# A nanobody against a VapC45 PIN-like domain, swap by swap

We start with a nanobody of 124 residues that lays its CDR3 loop along a strand of its target, a VapC45 PIN-like domain-containing protein, and rests its framework and CDR2 against nearby helices. Every structure and binding outcome here is computed rather than measured.

The target: MDRVLSAEGRWIVISSDWRITRNKAEYNAFRSSHLVGFFLSKGLYQSPLTKQIERVLALWQAIETQAGLVQGGAMFELSMTSTRVKQL

The starting design: QVQLVESGGGLVQAGGSLRLSCAASGFDSDLLAMAWFRRAPGKEREFVAAIFFFGSKEFYTDSVKGRFTISRDHAKNTVSLQMNSLRPEDTAVYYCAAIKFRRGWRRVFIKAYWGQGTRVTVSA

In silico complex, binder last:
Amino acid sequence: MDRVLSAEGRWIVISSDWRITRNKAEYNAFRSSHLVGFFLSKGLYQSPLTKQIERVLALWQAIETQAGLVQGGAMFELSMTSTRVKQL
Amino acid sequence: QVQLVESGGGLVQAGGSLRLSCAASGFDSDLLAMAWFRRAPGKEREFVAAIFFFGSKEFYTDSVKGRFTISRDHAKNTVSLQMNSLRPEDTAVYYCAAIKFRRGWRRVFIKAYWGQGTRVTVSA
Repeated sequence: MDRVLSAEGRWIVISSDWRITRNKAEYNAFRSSHLVGFFLSKGLYQSPLTKQIERVLALWQAIETQAGLVQGGAMFELSMTSTRVKQL
Repeated sequence: QVQLVESGGGLVQAGGSLRLSCAASGFDSDLLAMAWFRRAPGKEREFVAAIFFFGSKEFYTDSVKGRFTISRDHAKNTVSLQMNSLRPEDTAVYYCAAIKFRRGWRRVFIKAYWGQGTRVTVSA
């Protein structure tokens, strides 16, 4: 049942708001959600949105693989140059 | 009902060209972009090219820059991938993807929809 919804694709959250990872209340709220969040490294979040999306598309297979391995609330870091995502 | 239909695949000799097309239907809201991905035998699906519907900005993976051109038909939700100077390593099933987005406070939510794929074989 859950996989039927995943087969239509999953909403991916892209954020530059690192407070979520550092503020205990926000961290716990995110961990309780069904979302998988991708947080941009400094160089990447200072780039135009189009570059940010370009990196997400370039890493798409890695993103989907990690999202399929976790339930909601997982957080990862995306960077300008890495070929993989890094779990936070 | 969201549908993506790819066409234009086939067999071509190295150095040749093909033009792929993808028609998107059933979308009720704005698409952020349309993209092409490919999967070579035994490999993971990889990004090839994308075009933003906002401002028509294009992006390519390094291995296809200068050889592939993505374009859209402004009268239709259709994108094409012109593939020139094809190489045997371009052999793959090519998938069209439609990228939908939703904006929130300091966040962007992205979702992809996939087509069934069209096969491209580049012979030596």

We number each chain sequentially, without an antibody scheme. Binder V108 and I110 make backbone hydrogen bonds to target I14 and I12, and their neighbors gather around target W11. On the helices, binder F37, A112 and W114 meet target W60, while binder F47, F52 and F59 cover the stretch from target T50 to A58.

Each variant is built on, and compared with, the best so far: our working design.

## 1. F52Y/R102S

F52Y/R102S in the binder is expected to lower affinity. Binder F52 lies against target T50 and I53, and binder R102 against target W11. The added hydroxyl may fit poorly, or serine may fall short of the tryptophan, but the variant cannot be placed reliably.

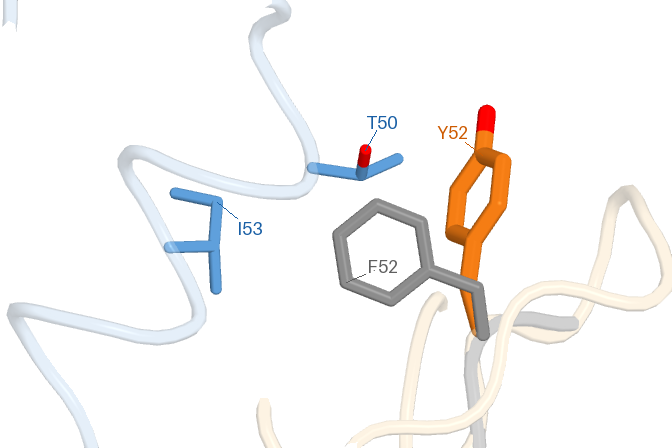
F52Y overlaid on the earlier pose near target T50 and I53, with the old side chain gray, the new one orange and target residues blue. The close-ups each come from a single predicted structure, whose polar contacts are dashed; the text follows the consensus of the predictions, so the two can differ.

## 2. A50M/R102F

The A50M/R102F form is predicted to grip far less tightly. Binder A50 only grazes target L57, so methionine may crowd that spot, while phenylalanine replaces a flexible cation beside target W11. We have no dependable structure to tell which matters.

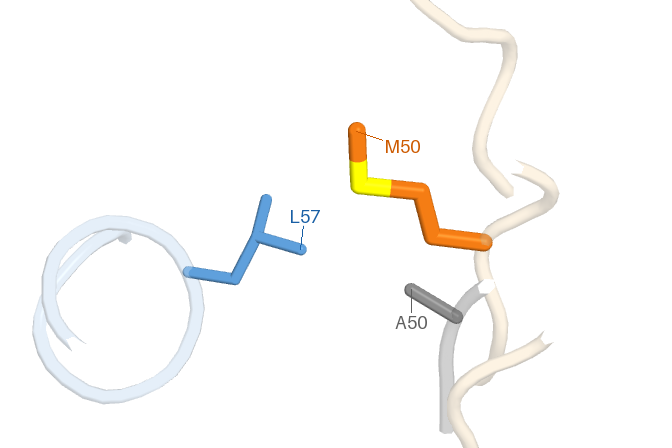
A50M beside target L57.

## 3. I99T/F109Y

With I99T/F109Y, modelled engagement wanes, and the binder's placement becomes uncertain. Both swaps bring hydroxyls into nonpolar contacts, binder I99 with target L57 and binder F109 with target W11 and V13. Burying those groups may be costly.

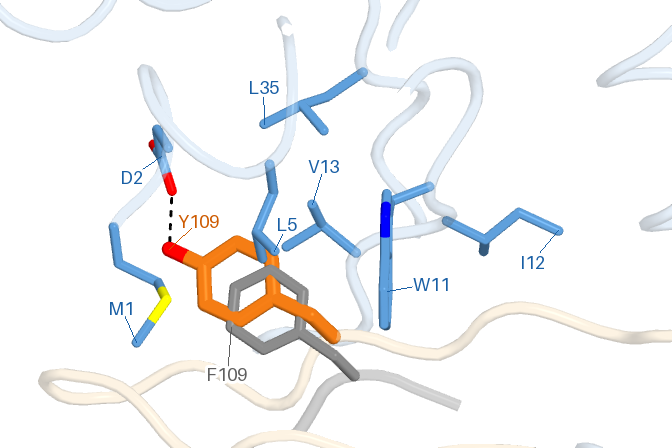
F109Y among target W11, V13 and L35.

## 4. V108L/F109I

Now take V108L/F109I. Predicted binding is essentially unaffected. Binder L108 keeps the backbone bond to target I14, and binder I109 still touches target W11, though no longer V13. Hydrophobic replacements seem tolerated, but we stay with the start.

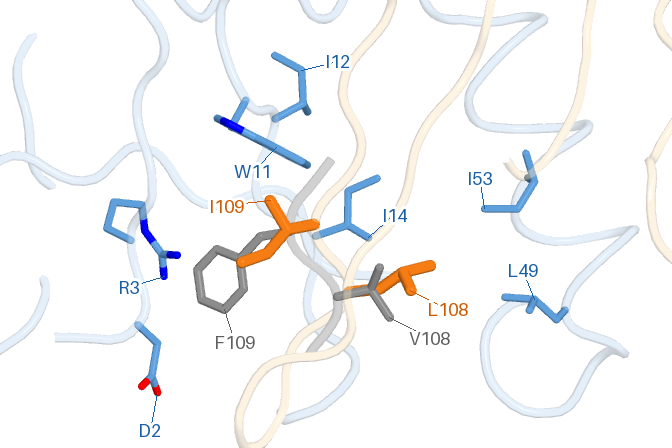
V108L/F109I with target W11, I12 and I14.

## 5. R107E/F109D

Binding after R107E/F109D? Reduced, the prediction says. Binder R107 and F109 normally cover target S15, V13 and W11. No convincing arrangement emerges, perhaps because two carboxylates would have to shed water against a mostly nonpolar strand.

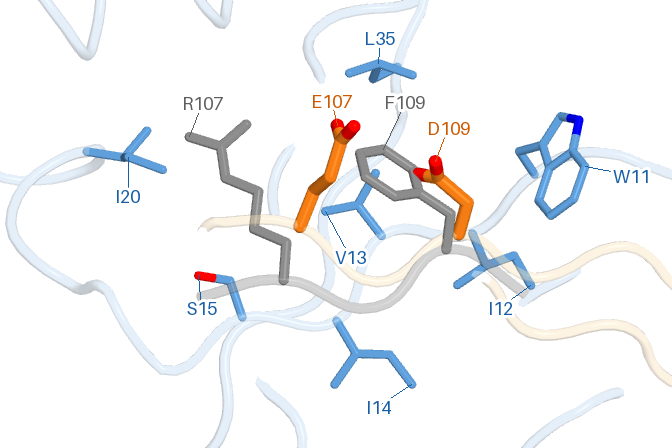
R107E/F109D overlaid on the earlier pose, near target W11, V13 and S15.

## 6. K100A/I110A

K100A/I110A is expected to raise affinity greatly. Binder A100 now only brushes target W11. Binder A110 keeps its backbone bond to target I12 and its contact with W60, but gives up I14 and I53. Elsewhere, binder R45 takes over from E44 at target Q61, adding a hydrogen bond.

Why might smaller side chains help? Less bulk may let the loop settle better, though we cannot credit either swap alone. This becomes the working design.

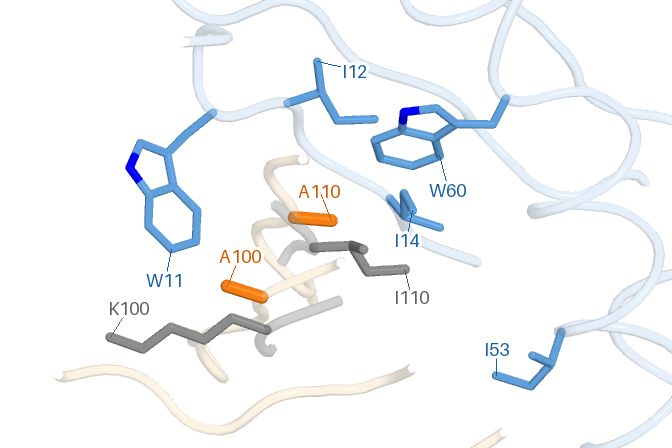
K100A/I110A with target W11, I12, I14, I53 and W60.

## 7. V108L/A112L

The V108L/A112L form has a far looser computed grip. Binder L108 still bonds to target I14 and binder L112 still meets target W60, but binder R45 loses target Q61. Since V108L was tolerated in variant 4, we suspect the extra bulk at 112.

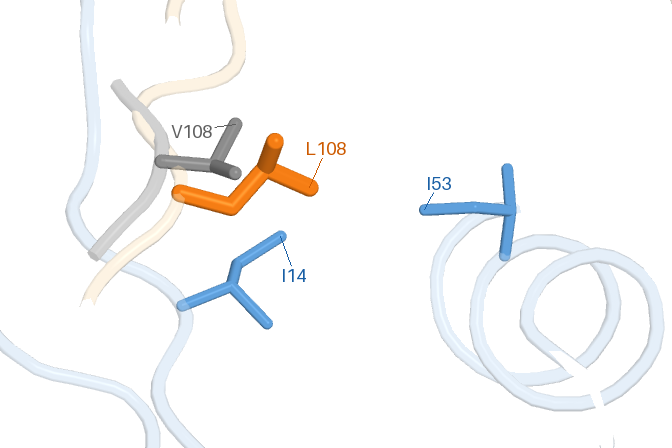
V108L beside target I14 and I53.

## 8. R107Y/V108K

With R107Y/V108K, predicted engagement persists about unchanged. Binder Y107 reaches beyond target V13 to I20, F30 and L35, and binder K108 preserves the backbone pairing. However, binder R106 loses its bond to target S15 and its packing against D17. Gains and losses may cancel, and we keep neither swap.

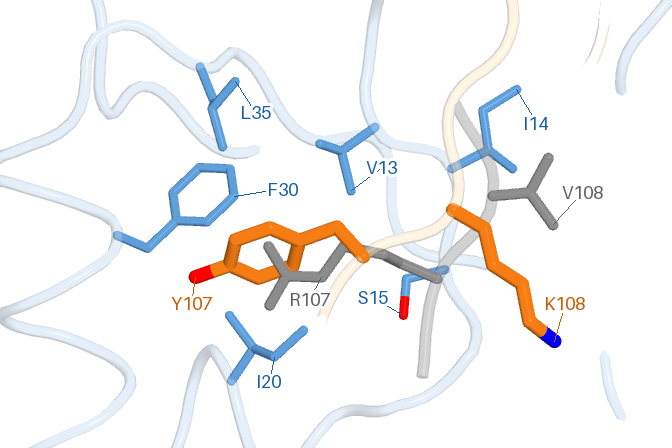
R107Y/V108K with target V13, I14, I20, F30 and L35.

## 9. F52T/K111W

Consider F52T/K111W. Modelled binding is diminished, and the binder sits differently. Its K111 had a salt bridge to target E8, whereas the tryptophan lies against target L5, L57 and W60. Binder T52 only skims target I53. Either lost anchor could explain the move.

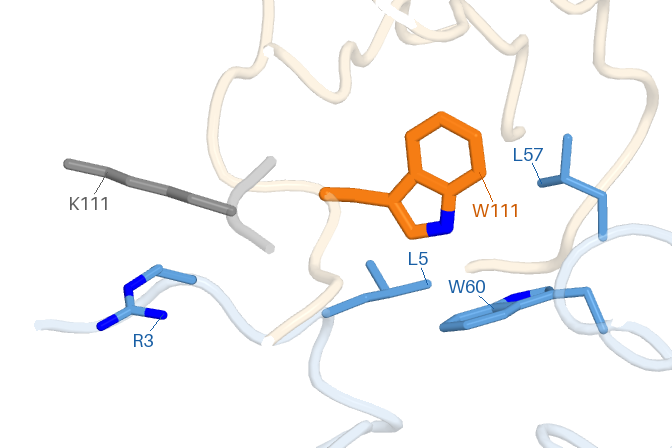
K111W near target L5, L57 and W60, with the old binder overlaid on the new pose.

## 10. A112Y/Y113K

After A112Y/Y113K, predicted binding is sharply reduced, with no trustworthy placement. Binder A112 sits against target W60, where tyrosine may not fit. Binder Y113 has only glancing contact with target A7 and W11, though its replacement could also contribute.

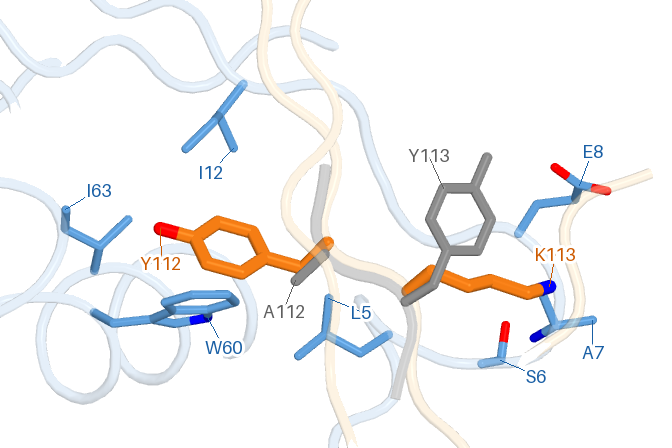
A112Y/Y113K near target A7, E8 and W60.

## 11. R106G/A112L

R106G/A112L is expected to lower affinity steeply. Binder R106 forms salt bridges with target D17 and E26 and a backbone hydrogen bond with S15; glycine holds no lasting contact. Binder L112 stays on target W60, but the nanobody shifts and its R45 again loses target Q61. Both swaps are plausible causes.

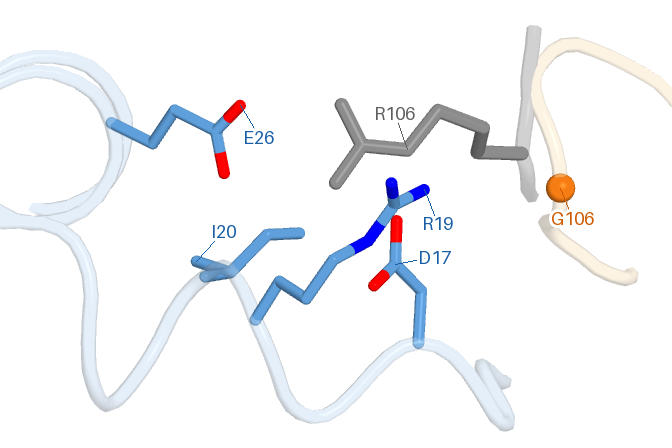
R106G with target D17, R19 and E26.

## 12. R106K/K111V

The R106K/K111V form is predicted to hold far less tightly, and its position is unresolved. Lysine keeps the charge at binder 106 but may not span target D17 and E26 as arginine does. Valine at binder 111 cannot form the salt bridge to target E8.

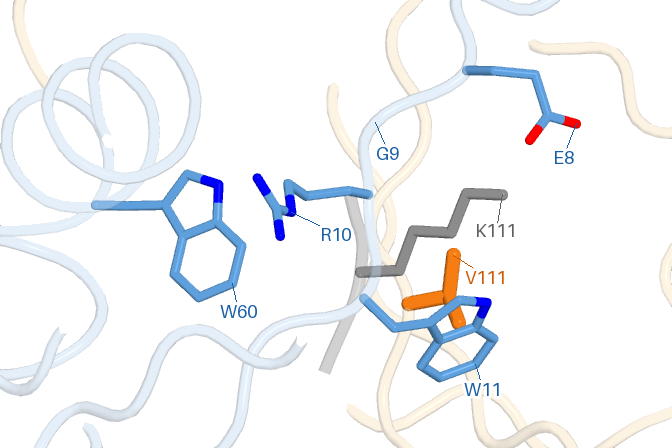
K111V overlaid on the earlier pose, beside target E8 through W11.

## 13. F52L/K57L

With F52L/K57L, computed engagement intensifies. Binder L52 still meets target I53, and binder L57, like the lysine, hardly reaches target T50. Further away, binder Y113 gains target E8 while some other contacts lapse. The contacts offer no clear explanation. Both swaps join the working design.

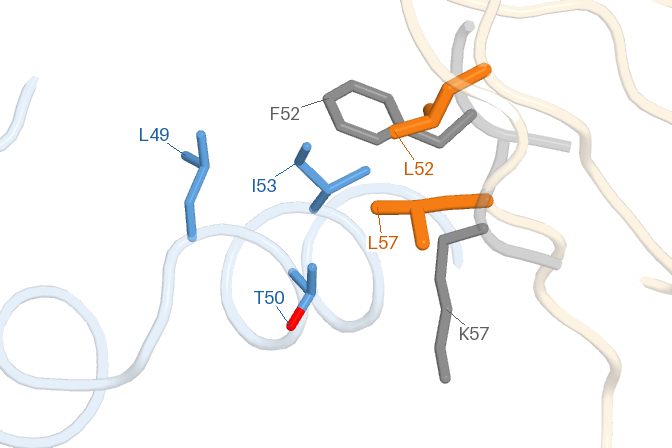
F52L/K57L beside target L49, T50 and I53.

## 14. F59L/Y113T

Here we examine F59L/Y113T. Predicted binding is weakened. Binder F59 spreads across target T50, I53, E54 and L57, a surface that leucine scarcely touches. Binder T113 lets go of target E8, and its neighbors lose backbone bonds to target G9 and A7. Either region could account for the drop.

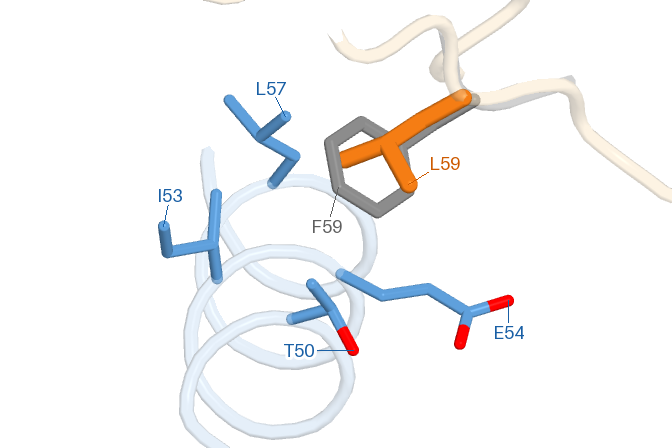
F59L against target T50, I53, E54 and L57.

## 15. F59L/V108R

And binding after F59L/V108R? Greatly reduced, as modelled. Binder L59 retains only target E54, while binder R108 keeps the backbone bond to target I14. Lysine was tolerated at 108, so the missing ring is the likelier cause, although arginine may add to the cost.

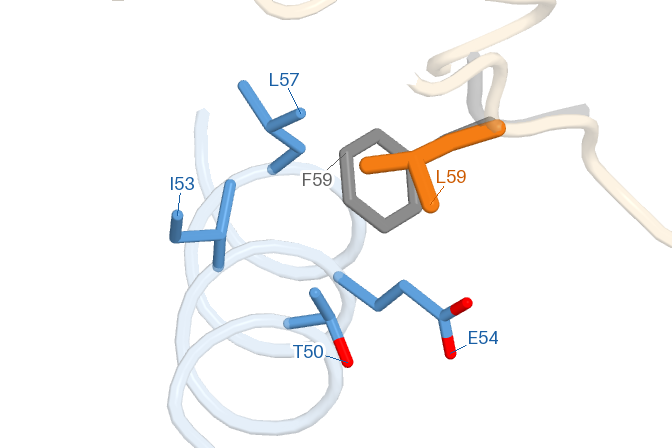
F59L with target T50, I53, E54 and L57.

## 16. F59V/K111I

F59V/K111I is expected to cut affinity severely, leaving no reliable arrangement. The binder loses both the broad ring over target T50 to L57 and the charge facing target E8. Branched aliphatic side chains probably replace neither.

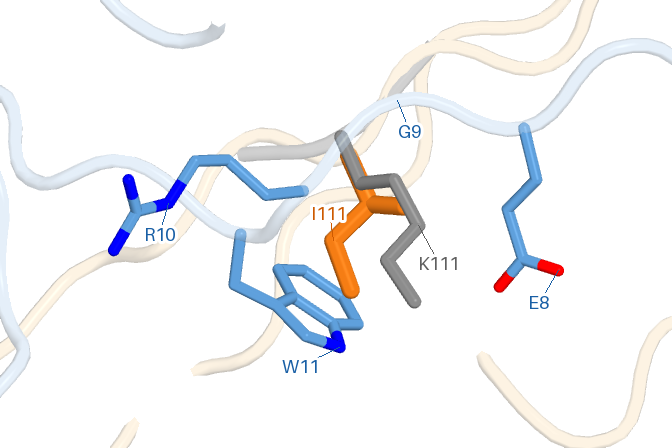
K111I overlaid on the earlier pose, beside target E8 through W11.

## 17. A50M/F109N

The A50M/F109N form grips less tightly in the prediction. Binder position 50 trades target L57 for T50, I53 and E54. Binder N109 keeps target W11 but loses V13 and L35. The nanobody shifts, perhaps pushed by methionine or released by the smaller, polar asparagine.

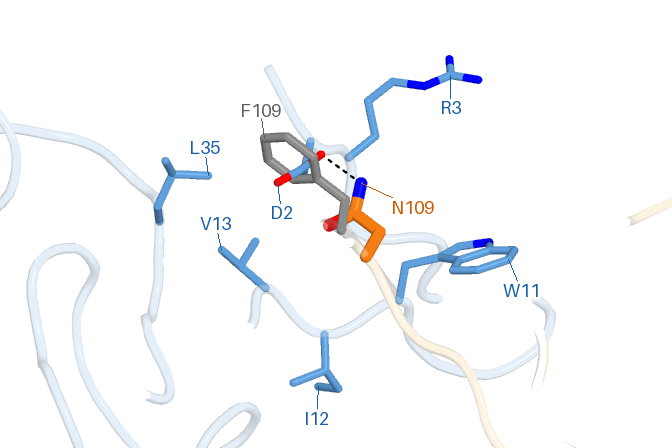
F109N among target W11, V13 and L35.

## 18. I99H/A110V

With I99H/A110V, predicted engagement strengthens. Binder H99 rests on target L57 and W60, which isoleucine was only brushing. Binder V110 holds target I12 and W60 and recovers I14. Valine may be a useful size between alanine and isoleucine, though histidine could equally supply the gain. We carry both forward.

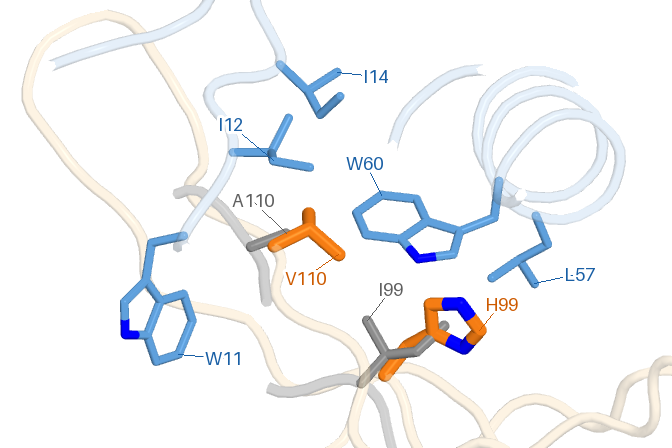
I99H/A110V with target I12, I14, L57 and W60.

## 19. F54I/V110D

We turn to F54I/V110D. Computed binding is greatly diminished, with no credible placement. Binder F54 had touched target I53, and binder V110 target I14 and W60. Burying aspartate between those nonpolar side chains is probably expensive, and losing the ring may hurt too.

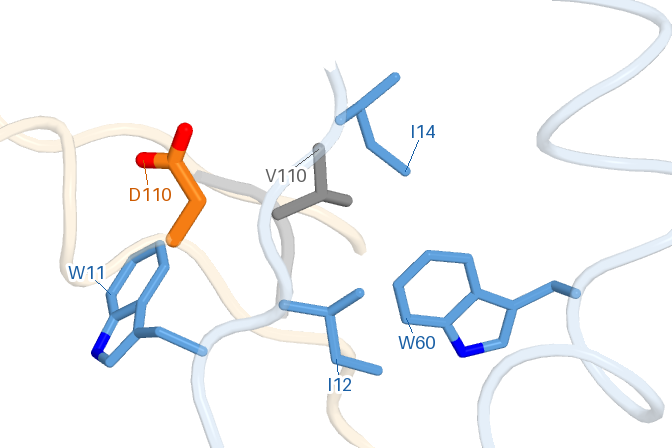
V110D overlaid on the earlier pose, near target I12, I14 and W60.

## What this target wants

Our best design is variant 18, which differs from the start by F52L/K57L/I99H/K100A/I110V. It is predicted to bind far better, with a confidently modelled interface.

Its sequence: QVQLVESGGGLVQAGGSLRLSCAASGFDSDLLAMAWFRRAPGKEREFVAAILFFGSLEFYTDSVKGRFTISRDHAKNTVSLQMNSLRPEDTAVYYCAAHAFRRGWRRVFVKAYWGQGTRVTVSA

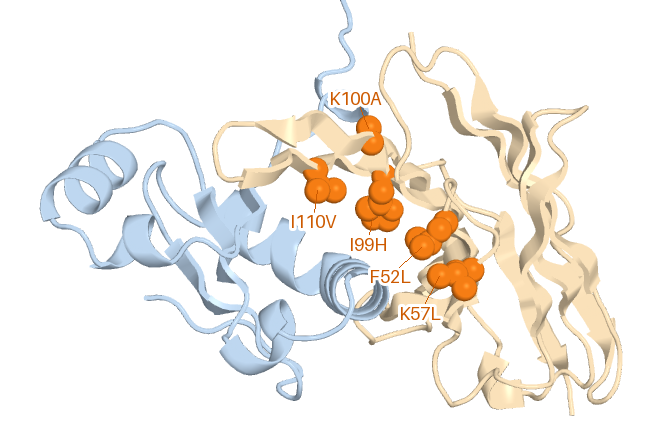
The final complex, target pale blue and binder pale orange, with side chains that differ from the start as orange spheres.

Our swaps came in pairs, so each preference is an inference. The predictions favor a CDR3 whose backbone at 108 and 110 pairs with target I14 and I12. They tolerate several side chains at binder 108, but prefer a small nonpolar one at 110 and a hydrophobic one at 109. On either side, they favor positive charges: binder R106 for target D17 and E26, and binder K111 for target E8.

On the helices, they favor the binder's aromatic F59, leucine at 52, and R45 bonded to target Q61, with binder F37, H99, W114 and a small A112 around target W60. They disfavor bulk at binder 50 and 112, polar groups at 109, negative charge at 110, and loss of the ring at 59 or of the flanking salt bridges.